# Side-chain changes in an antibody Fv against a Corynebacterium META domain-containing protein

Target, a META domain-containing protein from Corynebacterium (possibly a single domain of it): MSDTSPDSPTDSPTDFTGTWVDPDGKGYLSFDGDGGITGSDACNGITTTYSVDGTTATVEPFPTTMMACGDGWSQWLLGVSTVELGDGALTVLGRDGEELGTLVPGSEPGDKPE

Starting Fv, with each chain numbered sequentially: VH: EVQLQESGPSLVKPSQTLSLTCSVTGDSITNIFWSWIRKFPGNKLEYMGYILNEILIYYHPSLKSRISITRDTSKNQYYLQLNSVTTEDTATYYCASLSPLVWGAGTTVTVSS VL: DIVLTQSPATLSVTPGDSVSLSCRASQSIDDFLHWYQQKSHESPRLLIKYATELASGIPSRFSGSGSGTDFTLSINSVETEDFGMYFCQQMTLQSVTFGGGTKLEIK

This is the structural model for those sequences.
Amino acid sequence: MSDTSPDSPTDSPTDFTGTWVDPDGKGYLSFDGDGGITGSDACNGITTTYSVDGTTATVEPFPTTMMACGDGWSQWLLGVSTVELGDGALTVLGRDGEELGTLVPGSEPGDKPE
Amino acid sequence: EVQLQESGPSLVKPSQTLSLTCSVTGDSITNIFWSWIRKFPGNKLEYMGYILNEILIYYHPSLKSRISITRDTSKNQYYLQLNSVTTEDTATYYCASLSPLVWGAGTTVTVSS
Amino acid sequence: DIVLTQSPATLSVTPGDSVSLSCRASQSIDDFLHWYQQKSHESPRLLIKYATELASGIPSRFSGSGSGTDFTLSINSVETEDFGMYFCQQMTLQSVTFGGGTKLEIK
Repeated sequence: MSDTSPDSPTDSPTDFTGTWVDPDGKGYLSFDGDGGITGSDACNGITTTYSVDGTTATVEPFPTTMMACGDGWSQWLLGVSTVELGDGALTVLGRDGEELGTLVPGSEPGDKPE
Repeated sequence: EVQLQESGPSLVKPSQTLSLTCSVTGDSITNIFWSWIRKFPGNKLEYMGYILNEILIYYHPSLKSRISITRDTSKNQYYLQLNSVTTEDTATYYCASLSPLVWGAGTTVTVSS
Repeated sequence: DIVLTQSPATLSVTPGDSVSLSCRASQSIDDFLHWYQQKSHESPRLLIKYATELASGIPSRFSGSGSGTDFTLSINSVETEDFGMYFCQQMTLQSVTFGGGTKLEIK
């Protein structure tokens, strides 16, 4: 049992667990390490689940308010269907495999969606 | 306050492309999810798709091979193109916002030879 | 895709009756369901947002309930102006779908 005492359960970037942020906006996804995701595109909250296959995580479809912020900084994140971990970053892909953007390790932004 | 107005032809021949314009007043389209919806004879609604920007666009799977939604932010307009129409595409077409849905007045398009 | 099944397809009533319209989702959509009314020759009008919230300007005889997969629109004491089509609608980014509608008509 003591061998299961991990590093901090929120530490990244060694796997999907942790908080991944848009370096160009206020969007983020936080993976809890147990199949749960919380996050935001800067306007809309994200709550969903994921399953892992290798370096890919598949994100379950989720309901959302679909509000548009004034700037639209991270709203591409609402389109997330899969993420691929590579070189310490997540490549975020849409439902058709199109690349939407990149998330990097970071801390949850303080701003809230409207 | 946000107002949407559809414009385009009321009659299109089979195999042609249906092109519609949604003109938006009262807000900028760069900040809003903008969609197209159609209502068939018999009162069935079909959500066709939306555009937020050039990256985040959604099309209904049954239309994906022949639909295009685009925008022109300088004109505050967004557009529907539906290729290779048949009589089954006869419907009233609405532009609408998504949050919540604010509907245009609708434009009836008949596909007939 | 998330399928919304509305029942009944047609509901014939006399003004003054109270009615309930059903919308069932093929999977949980939490409370992300909206109800619209469409009268003849008009655009749809939002009645209820997020399953239970009465939209601005909508009479209090309308109410919504449910969450998850089973949703109900209730009209207490139907008025003659209420006859028309009623649609439920769900939204996720991967799809936005409508139910097949319920026609509310005079008996």

All structures and outcomes here are model predictions, and none has been checked by experiment.

## Step 1: Heavy 33 and light 32

Changing heavy Phe33 to Leu (CDR-H1) and light Phe32 to Leu (CDR-L1) weakened predicted binding relative to the starting design, which remained the reference. Both changes traded an aromatic ring for a smaller aliphatic group. Neither design could be placed reliably on the target, so contacts offered no explanation.

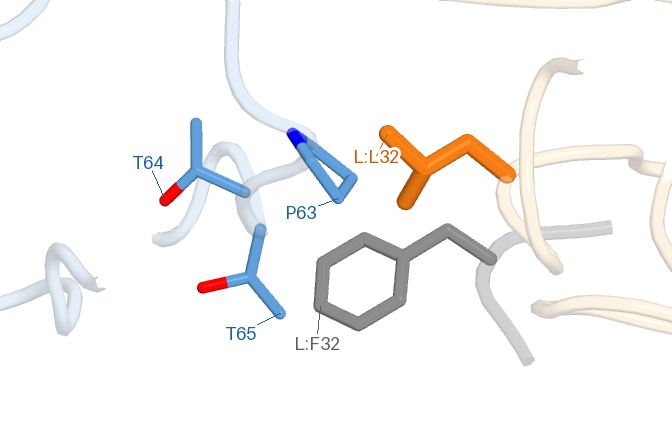
Light Phe32 to Leu beside target Pro63, Thr64 and Thr65, with the old side chain gray, the new one orange and target residues blue. Dashes in these pictures mark polar contacts in a single prediction; the text follows the consensus of the predictions, so the two can differ.

## Step 2: Heavy 33, 56 and 98

Heavy Phe33 to Leu, Leu56 to Ile (CDR-H2) and Leu98 to Ile (CDR-H3) were together computed to be unfavorable. All three positions stayed hydrophobic while changing shape, but the binding mode remained uncertain, leaving the cause unknown.

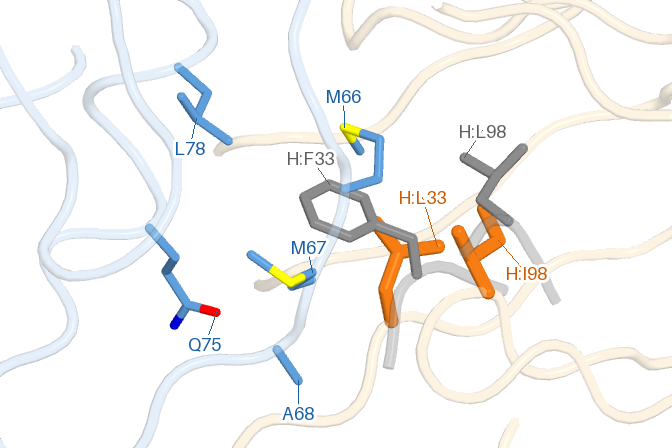
Heavy Phe33 to Leu and Leu98 to Ile, with target Met66, Ala68 and Leu78.

## Step 3: Heavy 31 and light 50

With heavy Asn31 to Trp (CDR-H1) and light Tyr50 to Phe (CDR-L2), predicted affinity decreased. One added a bulky ring and the other removed a hydroxyl, but there was again no dependable complex to interpret.

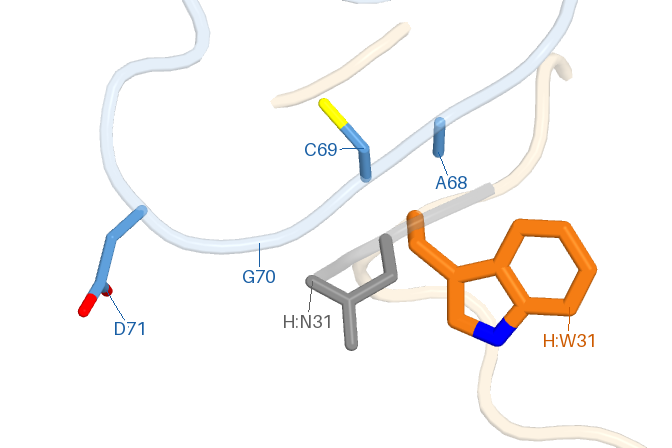
Heavy Asn31 to Trp near target Ala68 through Asp71.

## Step 4: Light 93

Light Leu93 to Ile, in CDR-L3, improved the modelled interface and became the reference. The Fv now had a defined placement, with Ile93 against target Phe62, Thr64, Met66 and Leu78. Isoleucine branches closer to the backbone than leucine does, so the gain probably reflected a better shape for this largely hydrophobic patch.

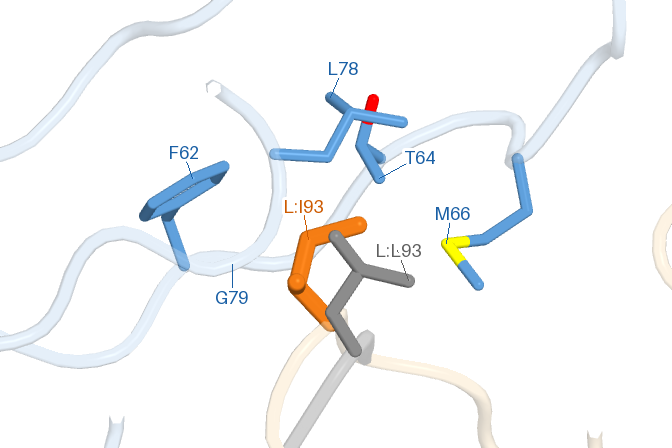
Light Leu93 to Ile among target Phe62, Thr64, Met66 and Leu78.

## Step 5: Heavy 52, light 93 and 95

Heavy Leu52 to Lys (CDR-H2), with light Ile93 to Val and Ser95 to Ala, made predicted binding much weaker. In the reference, Leu52 lay against target Gln75 and Ser95 grazed target Arg95. The variant had no reliable placement. Shortening residue 93 may have loosened the hydrophobic fit, though the new charge could also have contributed.

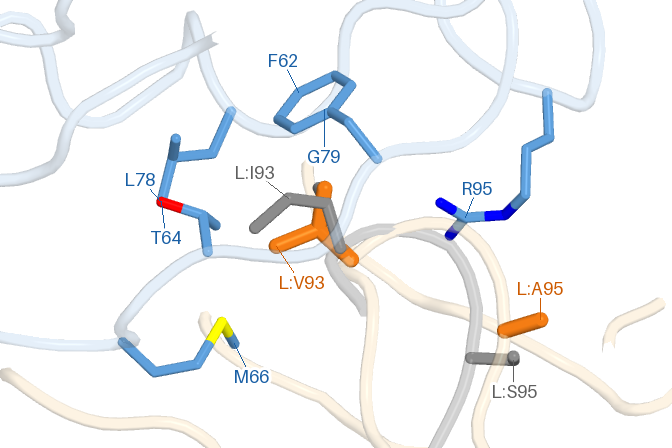
Light Ile93 to Val and Ser95 to Ala, with target Phe62, Met66, Leu78 and Arg95.

## Step 6: Heavy 55, light 93 and 95

After heavy Ile55 to Thr (CDR-H2), plus light Ile93 to Arg and Ser95 to Tyr, the modelled interface deteriorated sharply. Ile55 had rested against target Trp76 and Leu100, so both replaced isoleucines had faced nonpolar surfaces. Putting polar or charged groups there plausibly explained why a defined binding mode disappeared.

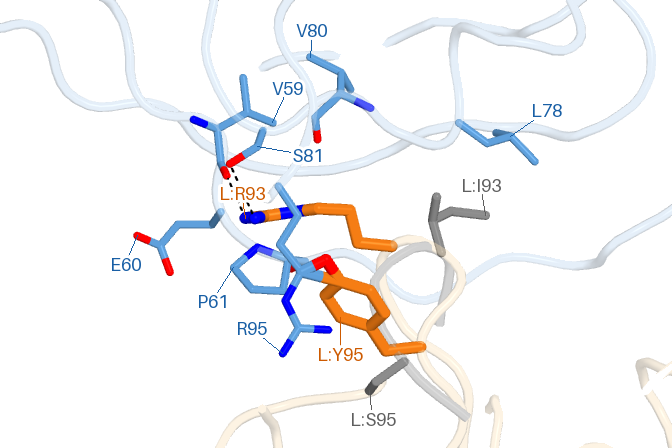
Light Ile93 to Arg and Ser95 to Tyr, with target Glu60, Pro61, Leu78 and Arg95.

## Step 7: Heavy 30 and 56

The variant carrying heavy Thr30 to Glu (CDR-H1) and Leu56 to Pro was expected to be a weaker binder. Position 30 made no lasting contact either way. Leu56 had brushed target Gln75, Trp76, Leu78 and Gly79, whereas proline only skimmed target Glu98. Heavy Ile32 and Ile57 gained contacts with target Ala68 and Gly79, respectively, but proline's constrained backbone may have distorted CDR-H2.

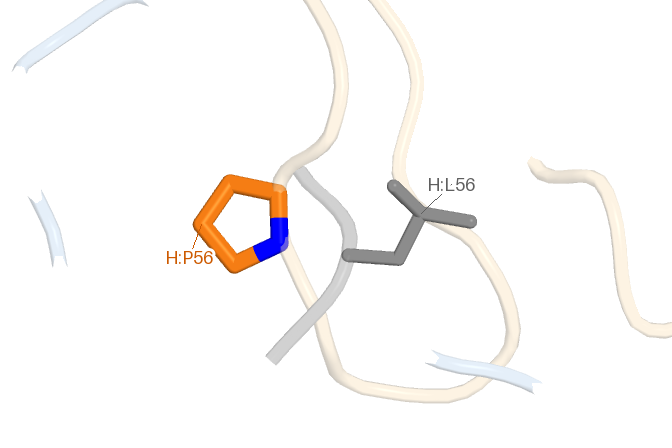
Heavy Leu56 to Pro, with the old binder laid onto the new pose and no target residue close enough to draw.

## Step 8: Heavy 50, 52 and 98

Heavy Tyr50 to His (CDR-H2), Leu52 to Phe and Leu98 to Arg decreased predicted affinity greatly. Tyr50 and Leu98 had both pressed against target Met66, and Leu52 against target Gln75. The variant could not be positioned with confidence, perhaps because histidine and arginine made poor surroundings for a greasy methionine.

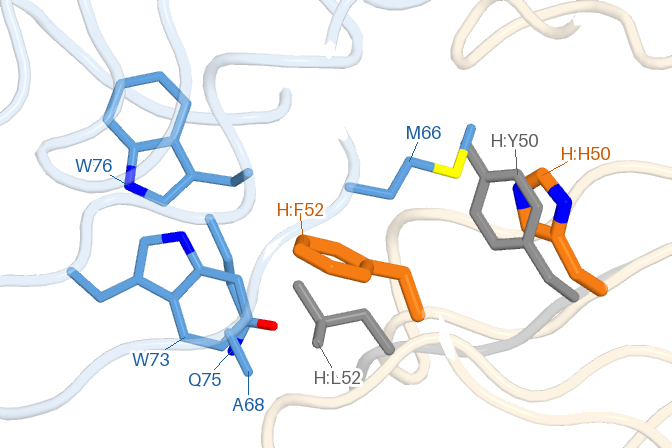
Heavy Leu52 to Phe and Tyr50 to His, with target Met66, Trp73, Gln75 and Trp76.

## Step 9: Heavy 32 and 55, light 94

Heavy Ile32 to Gly (CDR-H1) and Ile55 to Val, with light Gln94 to Tyr (CDR-L3), gave stronger predicted binding, and all were carried forward.

Gln94 had contacted target Pro61 and Arg95 and hydrogen-bonded to the target's Val80 backbone. Tyrosine instead lay along target Gly79 and Arg95 and bonded to their backbones, while keeping the existing bond from its own backbone to Arg95. A flat ring with a polar tip seemed well suited to this exposed main chain, although this step did not isolate it.

Heavy Val55 kept target Leu100 but lost Trp76, and heavy position 32 still only grazed target Ala68. Elsewhere, heavy Leu56 settled against target Gly79, and light Ile93 left target Thr64.

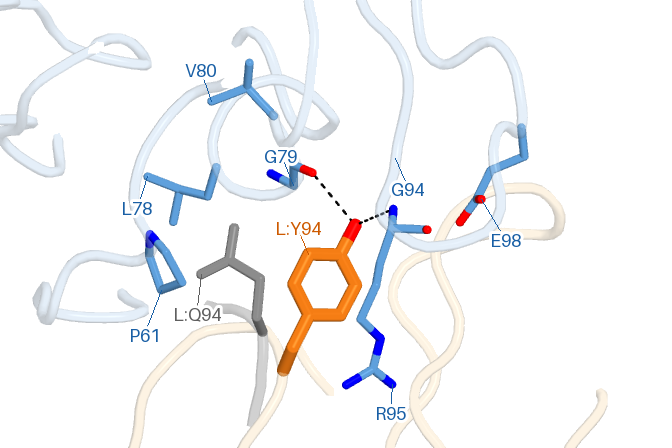
Light Gln94 to Tyr near target Pro61, Gly79, Val80 and Arg95.

## Step 10: Light 32 and 91

Light Phe32 to Leu and Met91 to Ala (CDR-L3) were computed to be favorable as a pair and entered the reference. Leucine covered target Pro63, Thr64 and Thr65, as the ring had. Met91 had leaned on target Met66, while alanine scarcely reached target Thr64 and Met66.

Light Asp30 took over from light Thr92 against target Pro63, and heavy Leu56 and light Ile93 lost their packing with target Gly79. The contacts did not clearly explain the gain, though smaller side chains may have eased crowding.

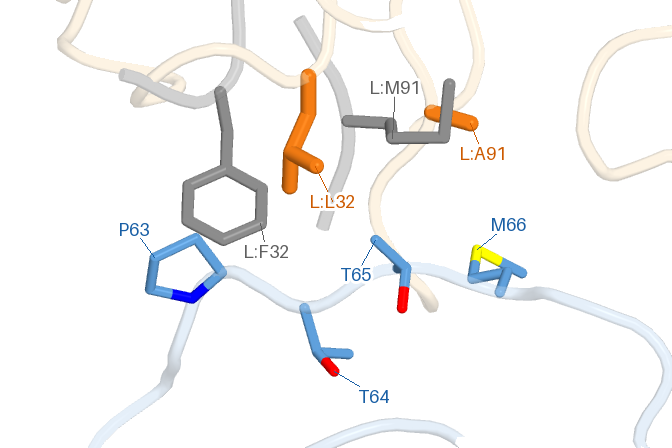
Light Phe32 to Leu and Met91 to Ala along target Pro63 through Met66.

## Step 11: Light 30

Light Asp30 to Ser, in CDR-L1, lowered predicted affinity, so the reference stood. The shorter serine no longer reached target Pro63. That loss apparently outweighed light Ile93 regaining target Gly79 and light Tyr94 gaining a backbone hydrogen bond to target Arg95.

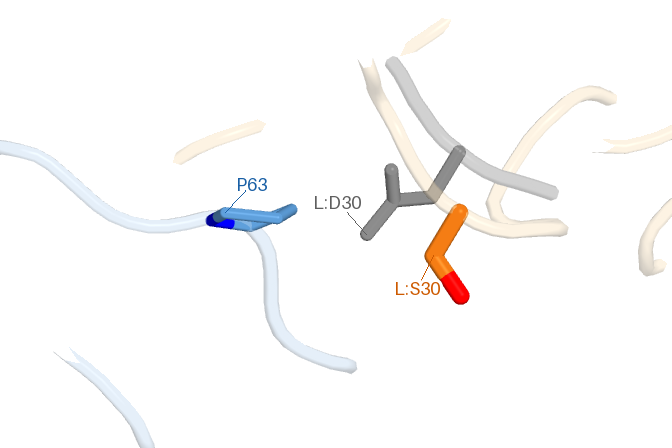
Light Asp30 to Ser beside target Pro63.

## Step 12: Heavy 58 and 100, light 30

When light Asp30 to Ser was combined with heavy Tyr58 to His (CDR-H2) and Pro100 to Asp (CDR-H3), the modelled interface improved, and all three were kept. Target Pro63 was again released, and neither heavy position touched the target consistently before or after.

However, heavy Ser99 now met target Ala68, and heavy framework Lys64 no longer sat near the like charge of target Arg95. Since the serine change alone had been unfavorable, one or both heavy changes probably helped indirectly. Removing proline, for example, may have let neighboring Ser99 settle.

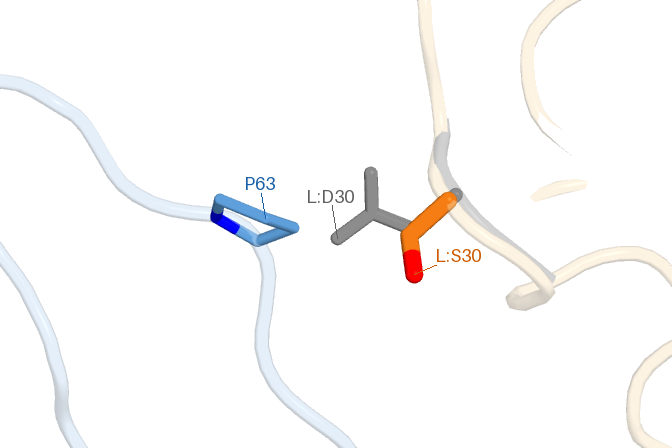
Light Asp30 to Ser, shown with target Pro63.

## Step 13: Heavy 52 and 56, light 94

Heavy Leu52 to Phe and Leu56 to Tyr, with light Tyr94 to Arg, produced what was expected to be a much weaker binder. Phe52 kept target Gln75 but exchanged Trp76 for Trp73, while Tyr56 kept target Gly79 and lost Trp76 and Leu100. Arg94 still hydrogen-bonded to the target backbone, but brought positive charge close to target Arg95.

Heavy Asn31 also lost target Gly70, and heavy Phe33 lost target Leu78. Charge repulsion and oversized CDR-H2 side chains were both plausible causes.

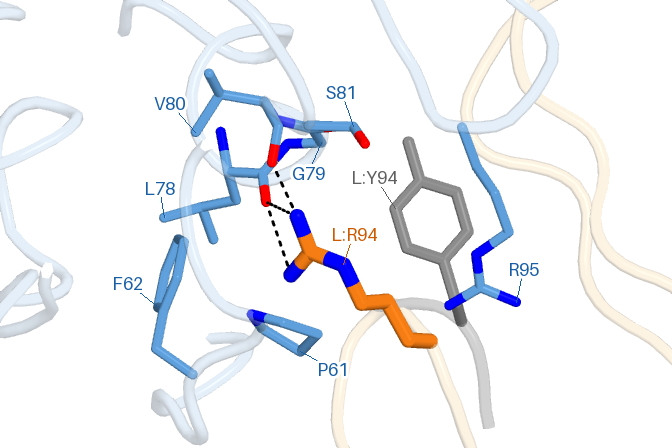
Light Tyr94 to Arg near target Pro61, Gly79, Val80 and Arg95.

## Step 14: Heavy 98, light 31 and 54

With heavy Leu98 to Gly, light Asp31 to Lys (CDR-L1) and light Leu54 to Arg (CDR-L2), predicted binding was weaker. The light positions had no stable target contact in either design. Glycine retained little of leucine's contact with target Met66, probably leaving a gap. Heavy Asn31 and Phe33 again lost target Gly70 and Leu78, although heavy Thr30 gained a backbone hydrogen bond to target Gln75 and heavy Leu52 reached target Trp73.

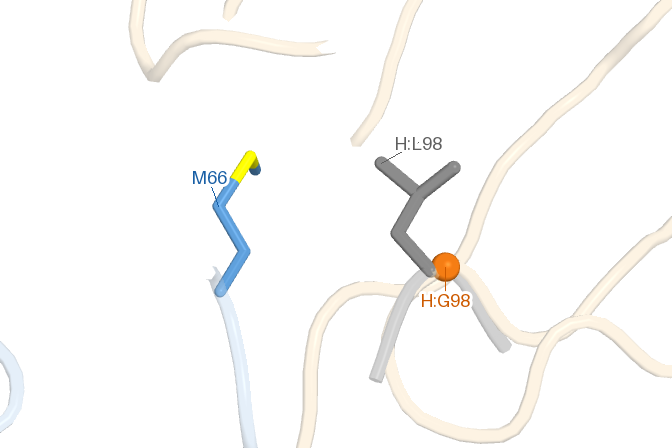
Heavy Leu98 to Gly beside target Met66.

## Step 15: Heavy 31, 52 and 58

Heavy Asn31 to Ser, Leu52 to Arg and His58 to Gly were computed to be strongly unfavorable. Ser31 lost the hydrogen bond to the target's Gly70 backbone. Arg52 bonded to target Gln75 and lay against Trp73 instead of Trp76, while position 58 stayed out of steady contact.

The Fv shifted, separating heavy Tyr50, Val55 and Leu56 from target Met66, Leu100 and Trp76, respectively. The new polar bond apparently could not repay the lost hydrophobic packing.

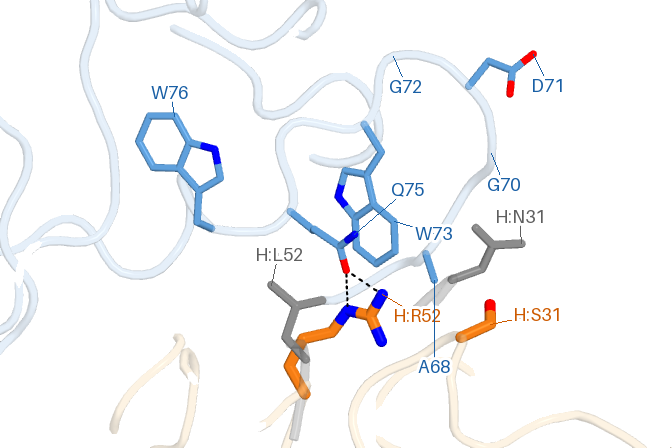
Heavy Leu52 to Arg and Asn31 to Ser, with target Gly70, Trp73, Gln75 and Trp76.

## Step 16: Heavy 31 and light 91

Following heavy Asn31 to Asp and light Ala91 to Pro, the modelled interface deteriorated. Asp31 lost the bond to target Gly70 and merely brushed target Ala68 and Gln75, possibly because its side chain lacked asparagine's hydrogen-bond donor. Pro91 made firmer contact with target Met66, but light Leu32 lost target Thr65, so either change could have been responsible.

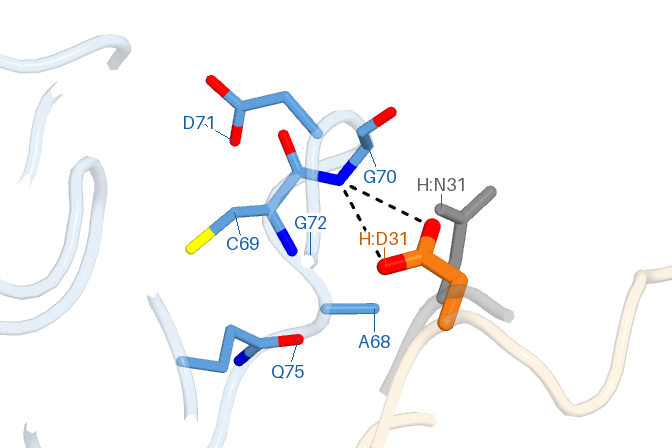
Heavy Asn31 to Asp near target Ala68, Gly70, Asp71 and Gln75.

## Step 17: Light 94

Light Tyr94 to Gln, a return to the starting residue, decreased predicted affinity. Glutamine made only a bond from its backbone to target Arg95, giving up tyrosine's packing and hydrogen bonds along target Gly79 and Arg95. Heavy Leu56 also lost target Leu100. This isolated change suggested that tyrosine had contributed to the gain in step 9.

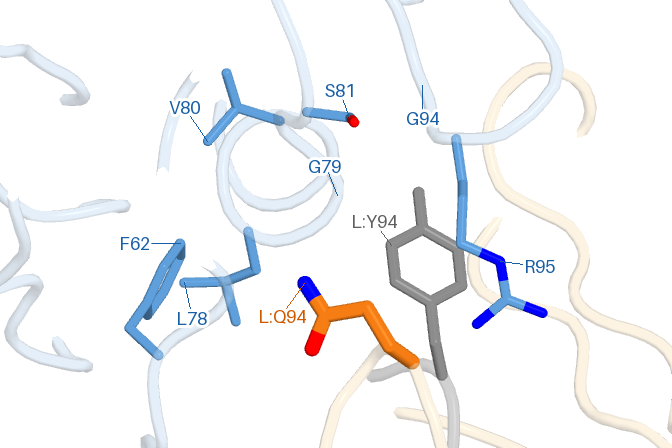
Light Tyr94 to Gln near target Gly79, Val80 and Arg95.

## The resulting design and what the predictions favor

The best design was the reference from step 12, expected to be a much stronger binder than the start. It carried heavy Gly32, Val55, His58 and Asp100, and light Ser30, Leu32, Ala91, Ile93 and Tyr94.

Final sequence: VH: EVQLQESGPSLVKPSQTLSLTCSVTGDSITNGFWSWIRKFPGNKLEYMGYILNEVLIHYHPSLKSRISITRDTSKNQYYLQLNSVTTEDTATYYCASLSDLVWGAGTTVTVSS VL: DIVLTQSPATLSVTPGDSVSLSCRASQSISDLLHWYQQKSHESPRLLIKYATELASGIPSRFSGSGSGTDFTLSINSVETEDFGMYFCQQATIYSVTFGGGTKLEIK

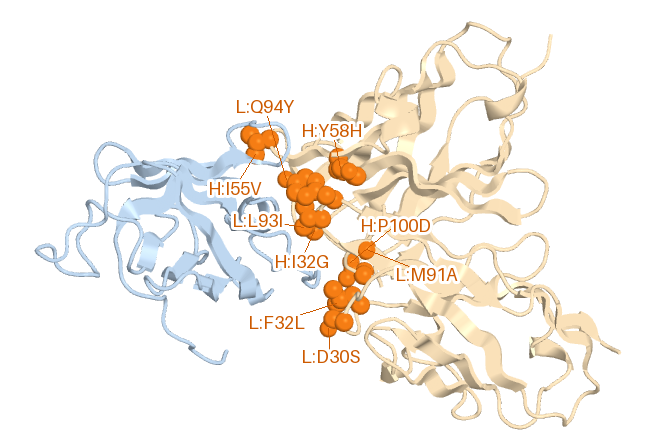
The whole final complex, with the target pale blue, the binder pale orange and side chains that differ from the start as orange spheres.

The predictions favor a hydrophobic surround for target Met66, built from heavy Phe33, Tyr50 and Leu98 and light Ile93, with Phe33 and Ile93 also covering target Leu78. Shape appears to matter, since isoleucine outperformed leucine at light 93. Aliphatic heavy Leu52, Val55 and Leu56 suit the surface around target Trp76 and Leu100, while light Leu32 and Tyr50 line the target's Pro63 to Thr65 loop.

The favored polar contacts mostly address the target's backbone: heavy Asn31 to Gly70, heavy Ser99 to Met66, and light Tyr94 to Gly79 and Arg95. Heavy Lys64 adds a salt bridge to target Asp96.

The predictions argue against charged residues at the hydrophobic positions, positive charge near target Arg95, bulkier residues at heavy 52 or 56, proline at heavy 56, and replacing heavy Asn31 or Leu98. Those warnings come from combined changes, so they are less certain than the preferences for light Ile93 and Tyr94, which were each tested alone.